Target, a hemerythrin-like domain-containing protein from the Parcubacteria group: MMFLEWNDIYSVNIKEIDSQHKNLFSLINKVQFSDKDKPNTKEEINKILDEMNDYAIYHFDTEEKYFKQFNYPKEEEHNGRHREYRDLVKKITEELNTKSIEENISEISNFLKKWWLGHIQNEDMQYSDFLNKNGLY

Starting binder, a 65-residue minibinder: STKYQRSIEEMKDVMEEMAKGNPAAQQMKDQMMSGLDELKKKGVSDEDLAYILLVQLLMMAMIFQ

The predicted pose of the binder on its target:
Amino acid sequence: MMFLEWNDIYSVNIKEIDSQHKNLFSLINKVQFSDKDKPNTKEEINKILDEMNDYAIYHFDTEEKYFKQFNYPKEEEHNGRHREYRDLVKKITEELNTKSIEENISEISNFLKKWWLGHIQNEDMQYSDFLNKNGLY
Amino acid sequence: STKYQRSIEEMKDVMEEMAKGNPAAQQMKDQMMSGLDELKKKGVSDEDLAYILLVQLLMMAMIFQ
């Protein structure tokens, strides 16, 4: 059973990016349920986390390619946030066996909250409007 | 247990921050929490629910950054 369904509210009006976000929706749904329609085990969730890590590299490379190609003014800032995200997930993956789940959640929650608030305070526009204005759909 | 419930509330607070002023993120948050509620009804432990939500939160952050 799929509980997160794509619709046009999620679109950023760039076909390749929308397609990649749809694949992330699939991973989000997969985390809750195995192929047998049963709740996942921790080991199965860890494998999905590894899939997410590989997909993040692919997805961020796609975005960074377009930022470079079209001279996105916030390219370095956005690429920096991609690096911070990848570093966090790598650290979490390496530390899962040595810390309690609660310690990992609190660390991640603190990072994401600060990271998100920094994004809002910088008044960054979403890159999709910029890329659309430069002809990317 | 109570400590995993606290962790789930911390992650919910983060999702609420991500969803401020963003209807798509609000819809994703609501759908993810609805799915978690269904898992809880099926007897999934709070520990497993917290871990599921953690991984989903990382994916949500990747989409809406």

The site was mostly helical and rich in hydrophobic side chains. The binder's first helix ran along the target from E102 to W116, and its second lay against target L4, Y10, F25 and I28. Its third helix met a broad nonpolar surface including target L24, V31, I45, M52 and Y85. All structures and outcomes here came from computation, and none was measured. Each mutant was compared with the baseline, the best design up to that point.

## Mutant 1: position 47

Summary for E to Q at position 47: a neutral change in predicted binding. In the third helix, the glutamate had rested against target I101, whereas the glutamine found no lasting partner. Neither the charge nor that contact appeared important, and the starting design remained the baseline.

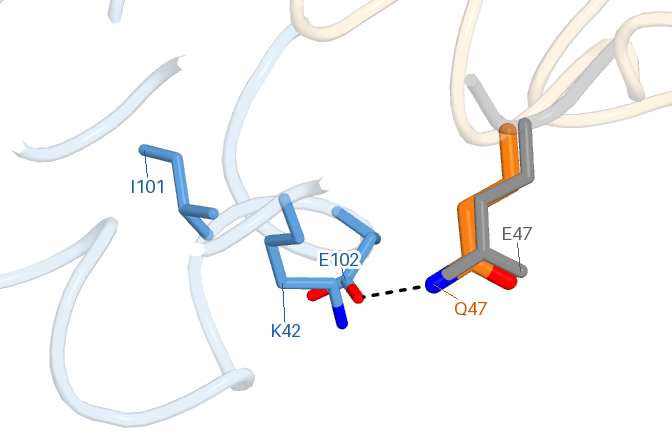
E to Q at position 47 near target K42, I101 and E102, with the old side chain gray, the new one orange and target residues blue. In every panel, a dashed line is a polar contact in that particular model; the text follows the consensus of the predictions, so the two can differ.

## Mutant 2: position 24

A to Y at position 24, in the second helix, strongly disfavored predicted binding. The alanine had fitted against target I9 and Y10. The tyrosine kept only I9, and binder Q27 lost its hydrogen bond to target Y10. The large ring probably crowded a spot suited to a methyl group, and it was dropped.

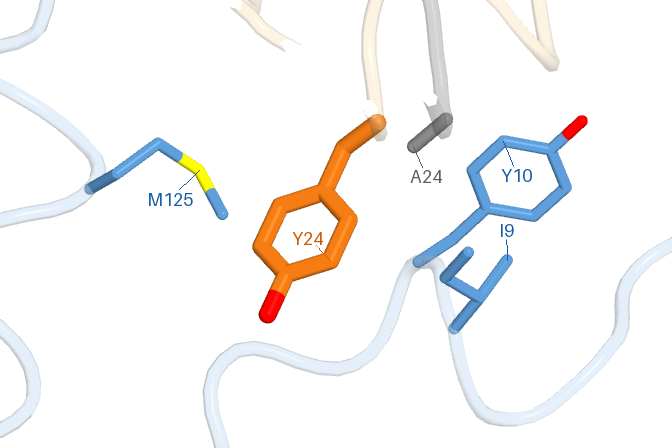
A to Y at position 24, with target I9, Y10 and M125.

## Mutant 3: position 27

With Q to W at position 27, the complex was predicted to form less readily. The glutamine, a helical turn along from position 24, had both lain against target Y10 and hydrogen-bonded to it. Tryptophan only grazed target N7 and Y10, suggesting that a flexible amide fitted better than a rigid ring. Glutamine was retained.

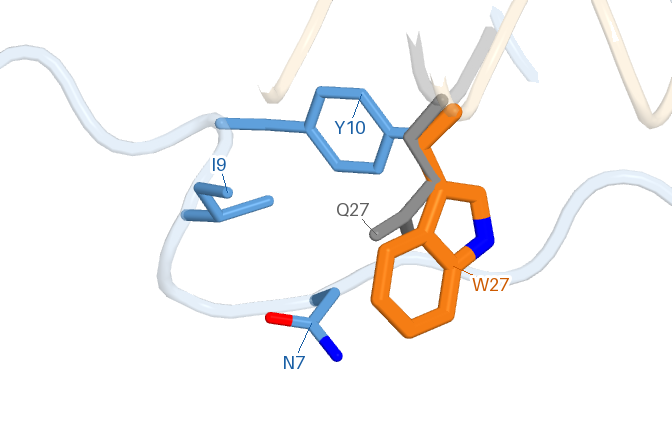
Q to W at position 27, with target N7, I9 and Y10.

## Mutant 4: position 51

Bearing Y to I at position 51, the binder had about the same predicted affinity. This third-helix tyrosine had touched target K42, I45, N46, L96 and I101 and hydrogen-bonded to N46. Isoleucine kept just the hydrophobic partners, I45, L96 and I101, which apparently sufficed. The baseline stood.

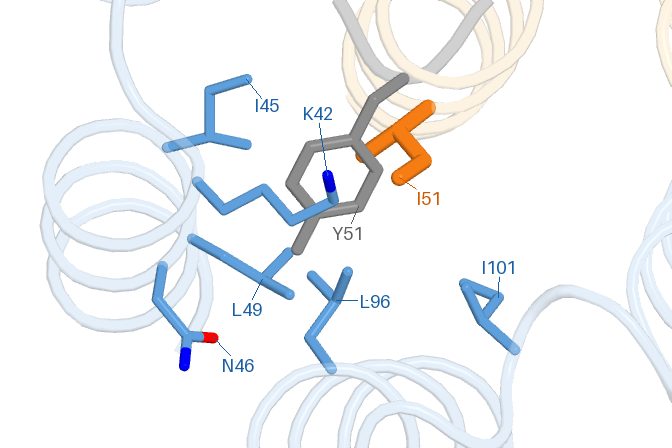
Y to I at position 51, with target K42, I45, N46, L49, L96 and I101.

## Mutant 5: position 10

Summary for E to R at position 10: a large predicted setback. This first-helix glutamate had only brushed target I105, S106 and S109. The mutant could not be placed reliably on the target, so its contacts offered no explanation. Charge reversal near target K113 was one possible cause, and the substitution was discarded.

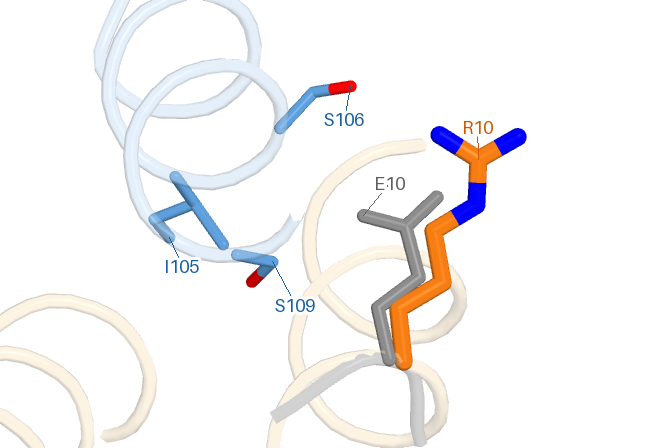
E to R at position 10, with the mutant overlaid on the earlier pose beside target I105, S106 and S109.

## Mutant 6: position 28

M to W at position 28, in the second helix, disfavored binding in the model. Methionine had nestled among target L4, Y10, F25 and I28. Tryptophan kept L4, F25 and a backbone hydrogen bond to Y10, but no longer packed against Y10 or I28. A pliable chain seemed to suit this cluster better, so methionine stayed.

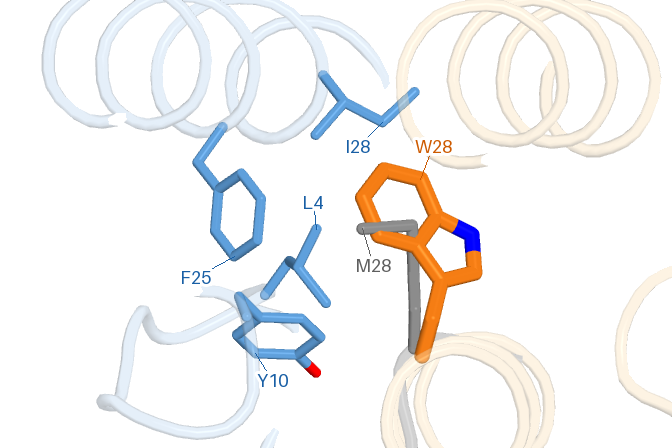
M to W at position 28, with target L4, Y10, F25 and I28.

## Mutant 7: position 64

After F to I at position 64, the complex was expected to form less readily. At the end of the third helix, phenylalanine had bridged target Y10 and W116, while isoleucine reached only W116. Spanning these aromatic residues probably required the longer, flatter side chain, and phenylalanine was kept.

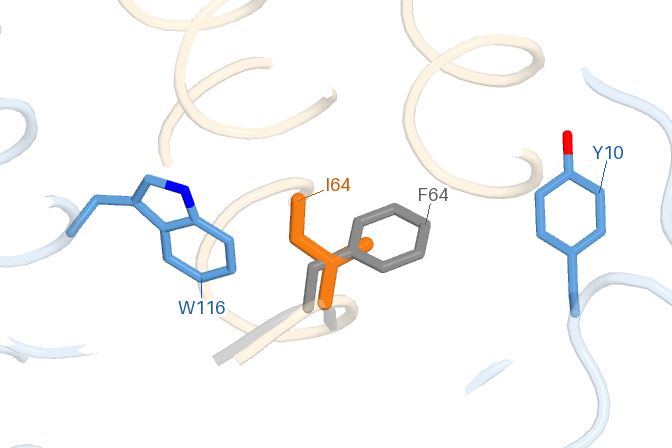
F to I at position 64, with target Y10 and W116.

## Mutant 8: position 35

Carrying G to Y at position 35, the binder was predicted to bind about as strongly. This second-helix glycine had scarcely met target F3 and Q32. Tyrosine lay against F3 and hydrogen-bonded to the backbone of target V31, but contacts elsewhere were both gained and lost. There was evidently room for a ring without a net benefit, and the baseline held.

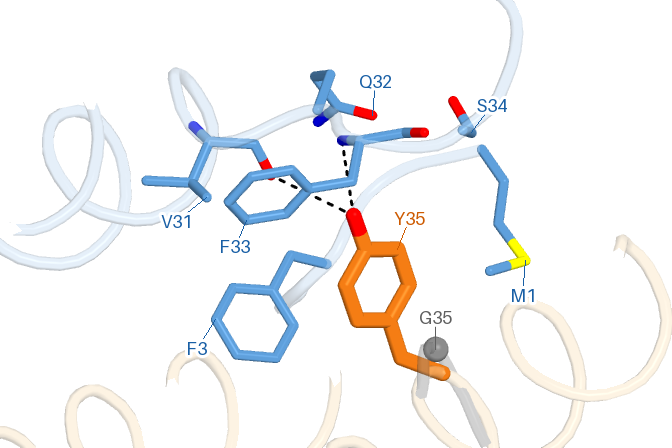
G to Y at position 35, with target M1, F3, V31, Q32, F33 and S34.

## Mutant 9: position 47

Summary for E to L at position 47: no appreciable change in predicted binding. Like glutamine before it, leucine gave up the contact with target I101 and formed no stable replacement. Acidic, polar and nonpolar residues all fared alike, suggesting a peripheral position. Glutamate remained.

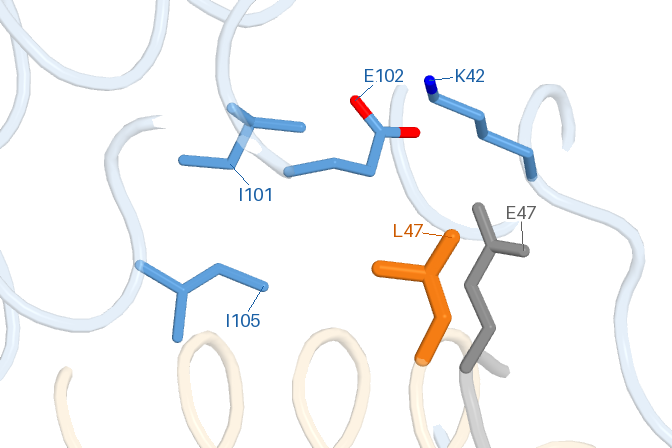
E to L at position 47, with target K42, I101, E102 and I105.

## Mutant 10: position 59

M to L at position 59, in the third helix, favored predicted binding. Both side chains sat against target L27, I28 and M52, so the contacts alone did not explain the gain. Leucine may have filled this hydrophobic pocket more snugly, with less flexibility to lose on binding. This mutant became the baseline.

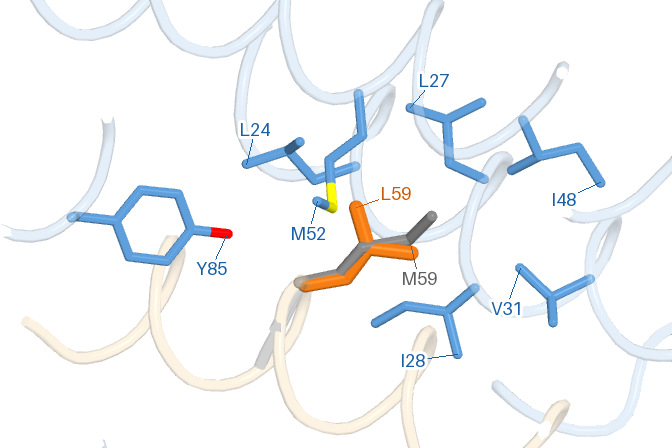
M to L at position 59, with target L24, L27, I28, V31, I48, M52 and Y85.

## Mutant 11: position 23

With P to L at position 23, the modelled complex formed about as readily. Early in the second helix, proline had made only glancing contact with target I9, and leucine settled against it. A little extra nonpolar contact at this edge seemed to count for little, and it was not carried forward.

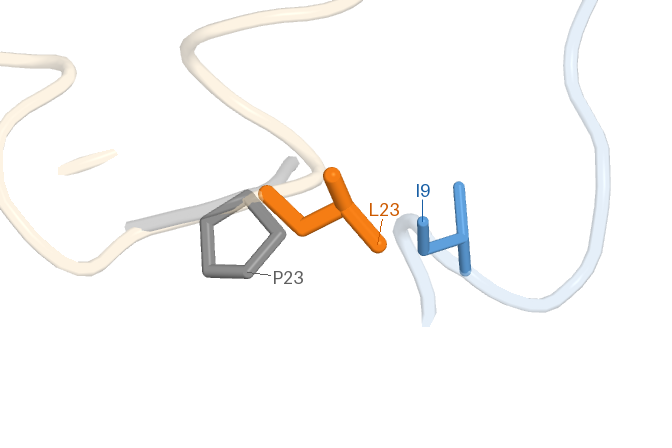
P to L at position 23, with target I9.

## Mutant 12: position 42

Bearing K to P at position 42, the binder showed essentially unchanged computed affinity. The lysine had just skimmed target F33, and proline made no persistent contact. Nearby, binder G35 gained a backbone hydrogen bond to target Q32, while binder I52 and Q56 stopped packing against that residue. Proline was perhaps tolerated because the second helix ended close by. Lysine stayed.

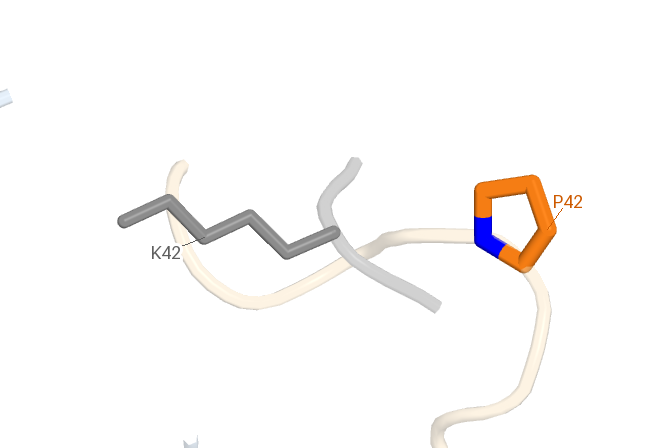
K to P at position 42, with the old binder overlaid on the new pose and no target residue near enough to draw.

## Mutant 13: position 39

Summary for L to R at position 39: a predicted setback. Late in the second helix, leucine had leaned on target Q32 and F33. Arginine still touched Q32 and hydrogen-bonded to its backbone, but lost F33. The polar bond apparently could not replace hydrophobic contact with the ring, so leucine was retained.

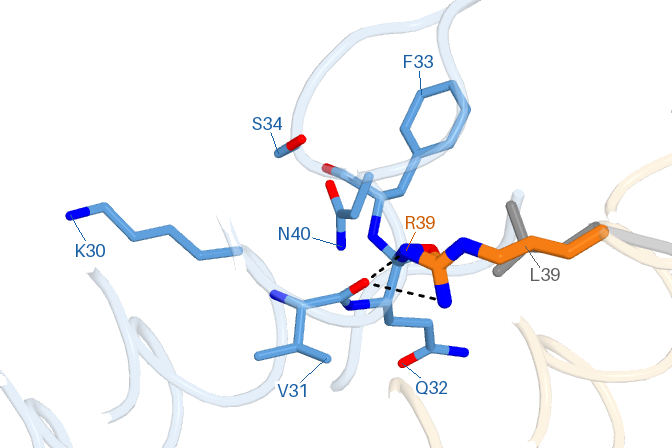
L to R at position 39, with target K30, V31, Q32, F33, S34 and N40.

## Mutant 14: position 32

M to I at position 32, in the second helix, favored binding in the prediction. Both residues touched target I28. Binder G35 gained a backbone hydrogen bond to target Q32, but that had also appeared in mutant 12 without benefit. The contacts left the gain unexplained, though a compact, branched side chain may have fitted better. The new baseline carried both L59 and I32.

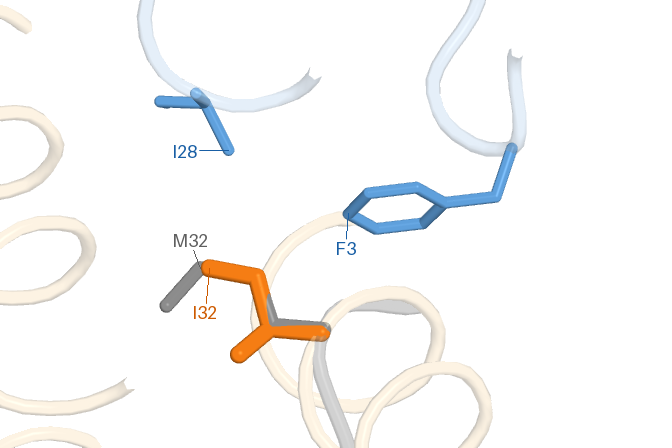
M to I at position 32, with target F3 and I28.

## Mutant 15: position 65

Given Q to N at position 65, the complex was expected to form about as readily. The binder's terminal glutamine had touched target F60 and W115 and hydrogen-bonded to target E63, H78 and H82. The shorter asparagine kept W115 and both histidines, which seemed to be enough. The baseline was unchanged.

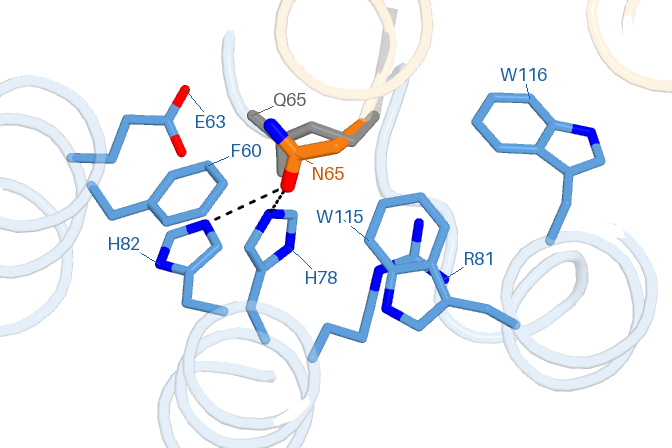
Q to N at position 65, with target F60, E63, H78, R81, H82, W115 and W116.

## Mutant 16: position 7

Carrying S to A at position 7, the binder was predicted to hold the target with similar strength. Both small side chains lay against target I105 from the first helix, so the serine hydroxyl appeared dispensable. The substitution was not adopted.

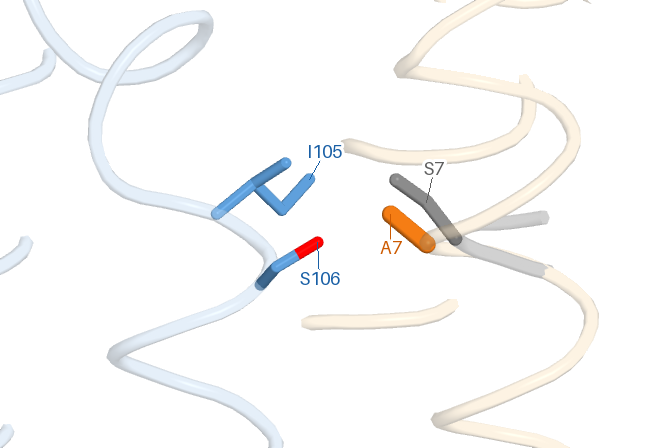
S to A at position 7, with target I105 and S106.

## Mutant 17: position 11

Summary for M to D at position 11: a neutral change in modelled binding. Methionine's packing against target I105 gave way to a hydrogen bond between aspartate and target S109, and binder E10 gained a salt bridge to target K113. Polar gains may have offset nonpolar losses along the first helix. Methionine stayed.

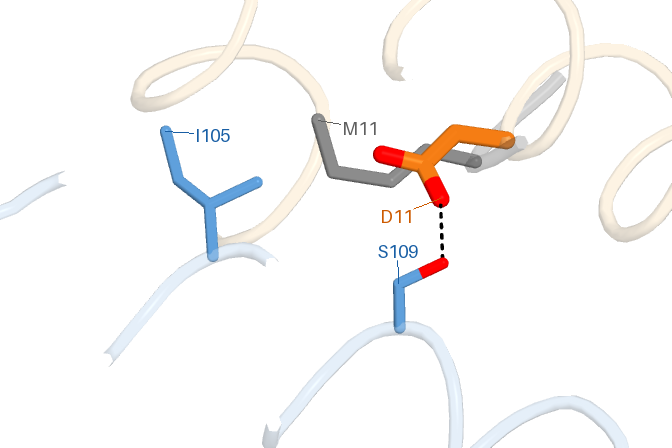
M to D at position 11, with target I105 and S109.

## Mutant 18: position 4

Y to N at position 4, near the start of the first helix, had a neutral influence on predicted binding. Tyrosine had rested against target E102, and asparagine kept that contact while adding a hydrogen bond. Such a bond at a probably exposed edge would compete with water, which may be why it gained nothing. The baseline stood.

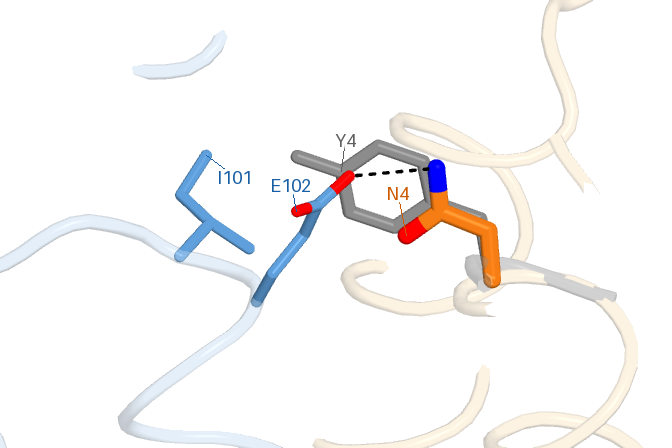
Y to N at position 4, with target I101 and E102.

## The resulting design

The best design combined M to L at position 59 with M to I at position 32. It was predicted to bind far better than the starting binder, and its interface was modelled with confidence.

Final binder: STKYQRSIEEMKDVMEEMAKGNPAAQQMKDQIMSGLDELKKKGVSDEDLAYILLVQLLLMAMIFQ

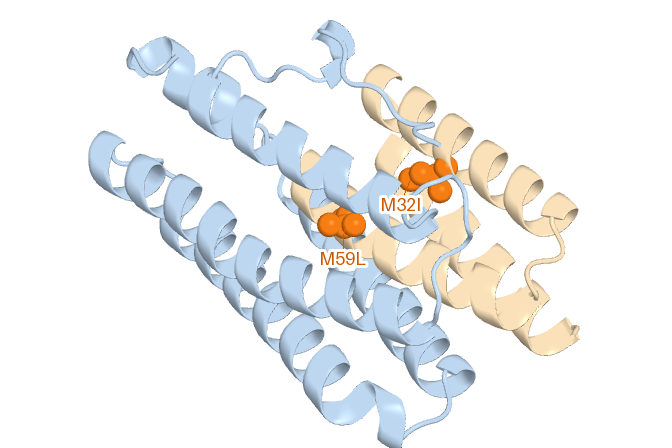
The whole final complex, with the target pale blue, the binder pale orange and the side chains that differ from the start as orange spheres.

## What the target wanted

The predictions favored close-fitting aliphatic side chains around target I28, with leucine at binder position 59 and isoleucine at 32 each preferred to methionine. Binder V55, L58, M62 and I63 also covered the central hydrophobic surface, though they were never varied.

Around target Y10, the models favored a small residue at binder position 24, a hydrogen-bonding amide at 27, flexible methionine at 28 and an aromatic ring at 64 that also reached target W116. Binder position 39 did better with leucine against target F33 than with arginine. Position 51 accepted either tyrosine or isoleucine against target I45 and L96, and position 65 accepted either amide near target H78 and H82.

The substitutions to avoid, by these predictions, were large rings at binder positions 24, 27 and 28, isoleucine at 64, and arginine at 39 or 10, the last for reasons that remained unclear. Binder positions 4, 7, 11, 23, 35, 42 and 47 tolerated what was tried, but added contacts there brought no predicted gain.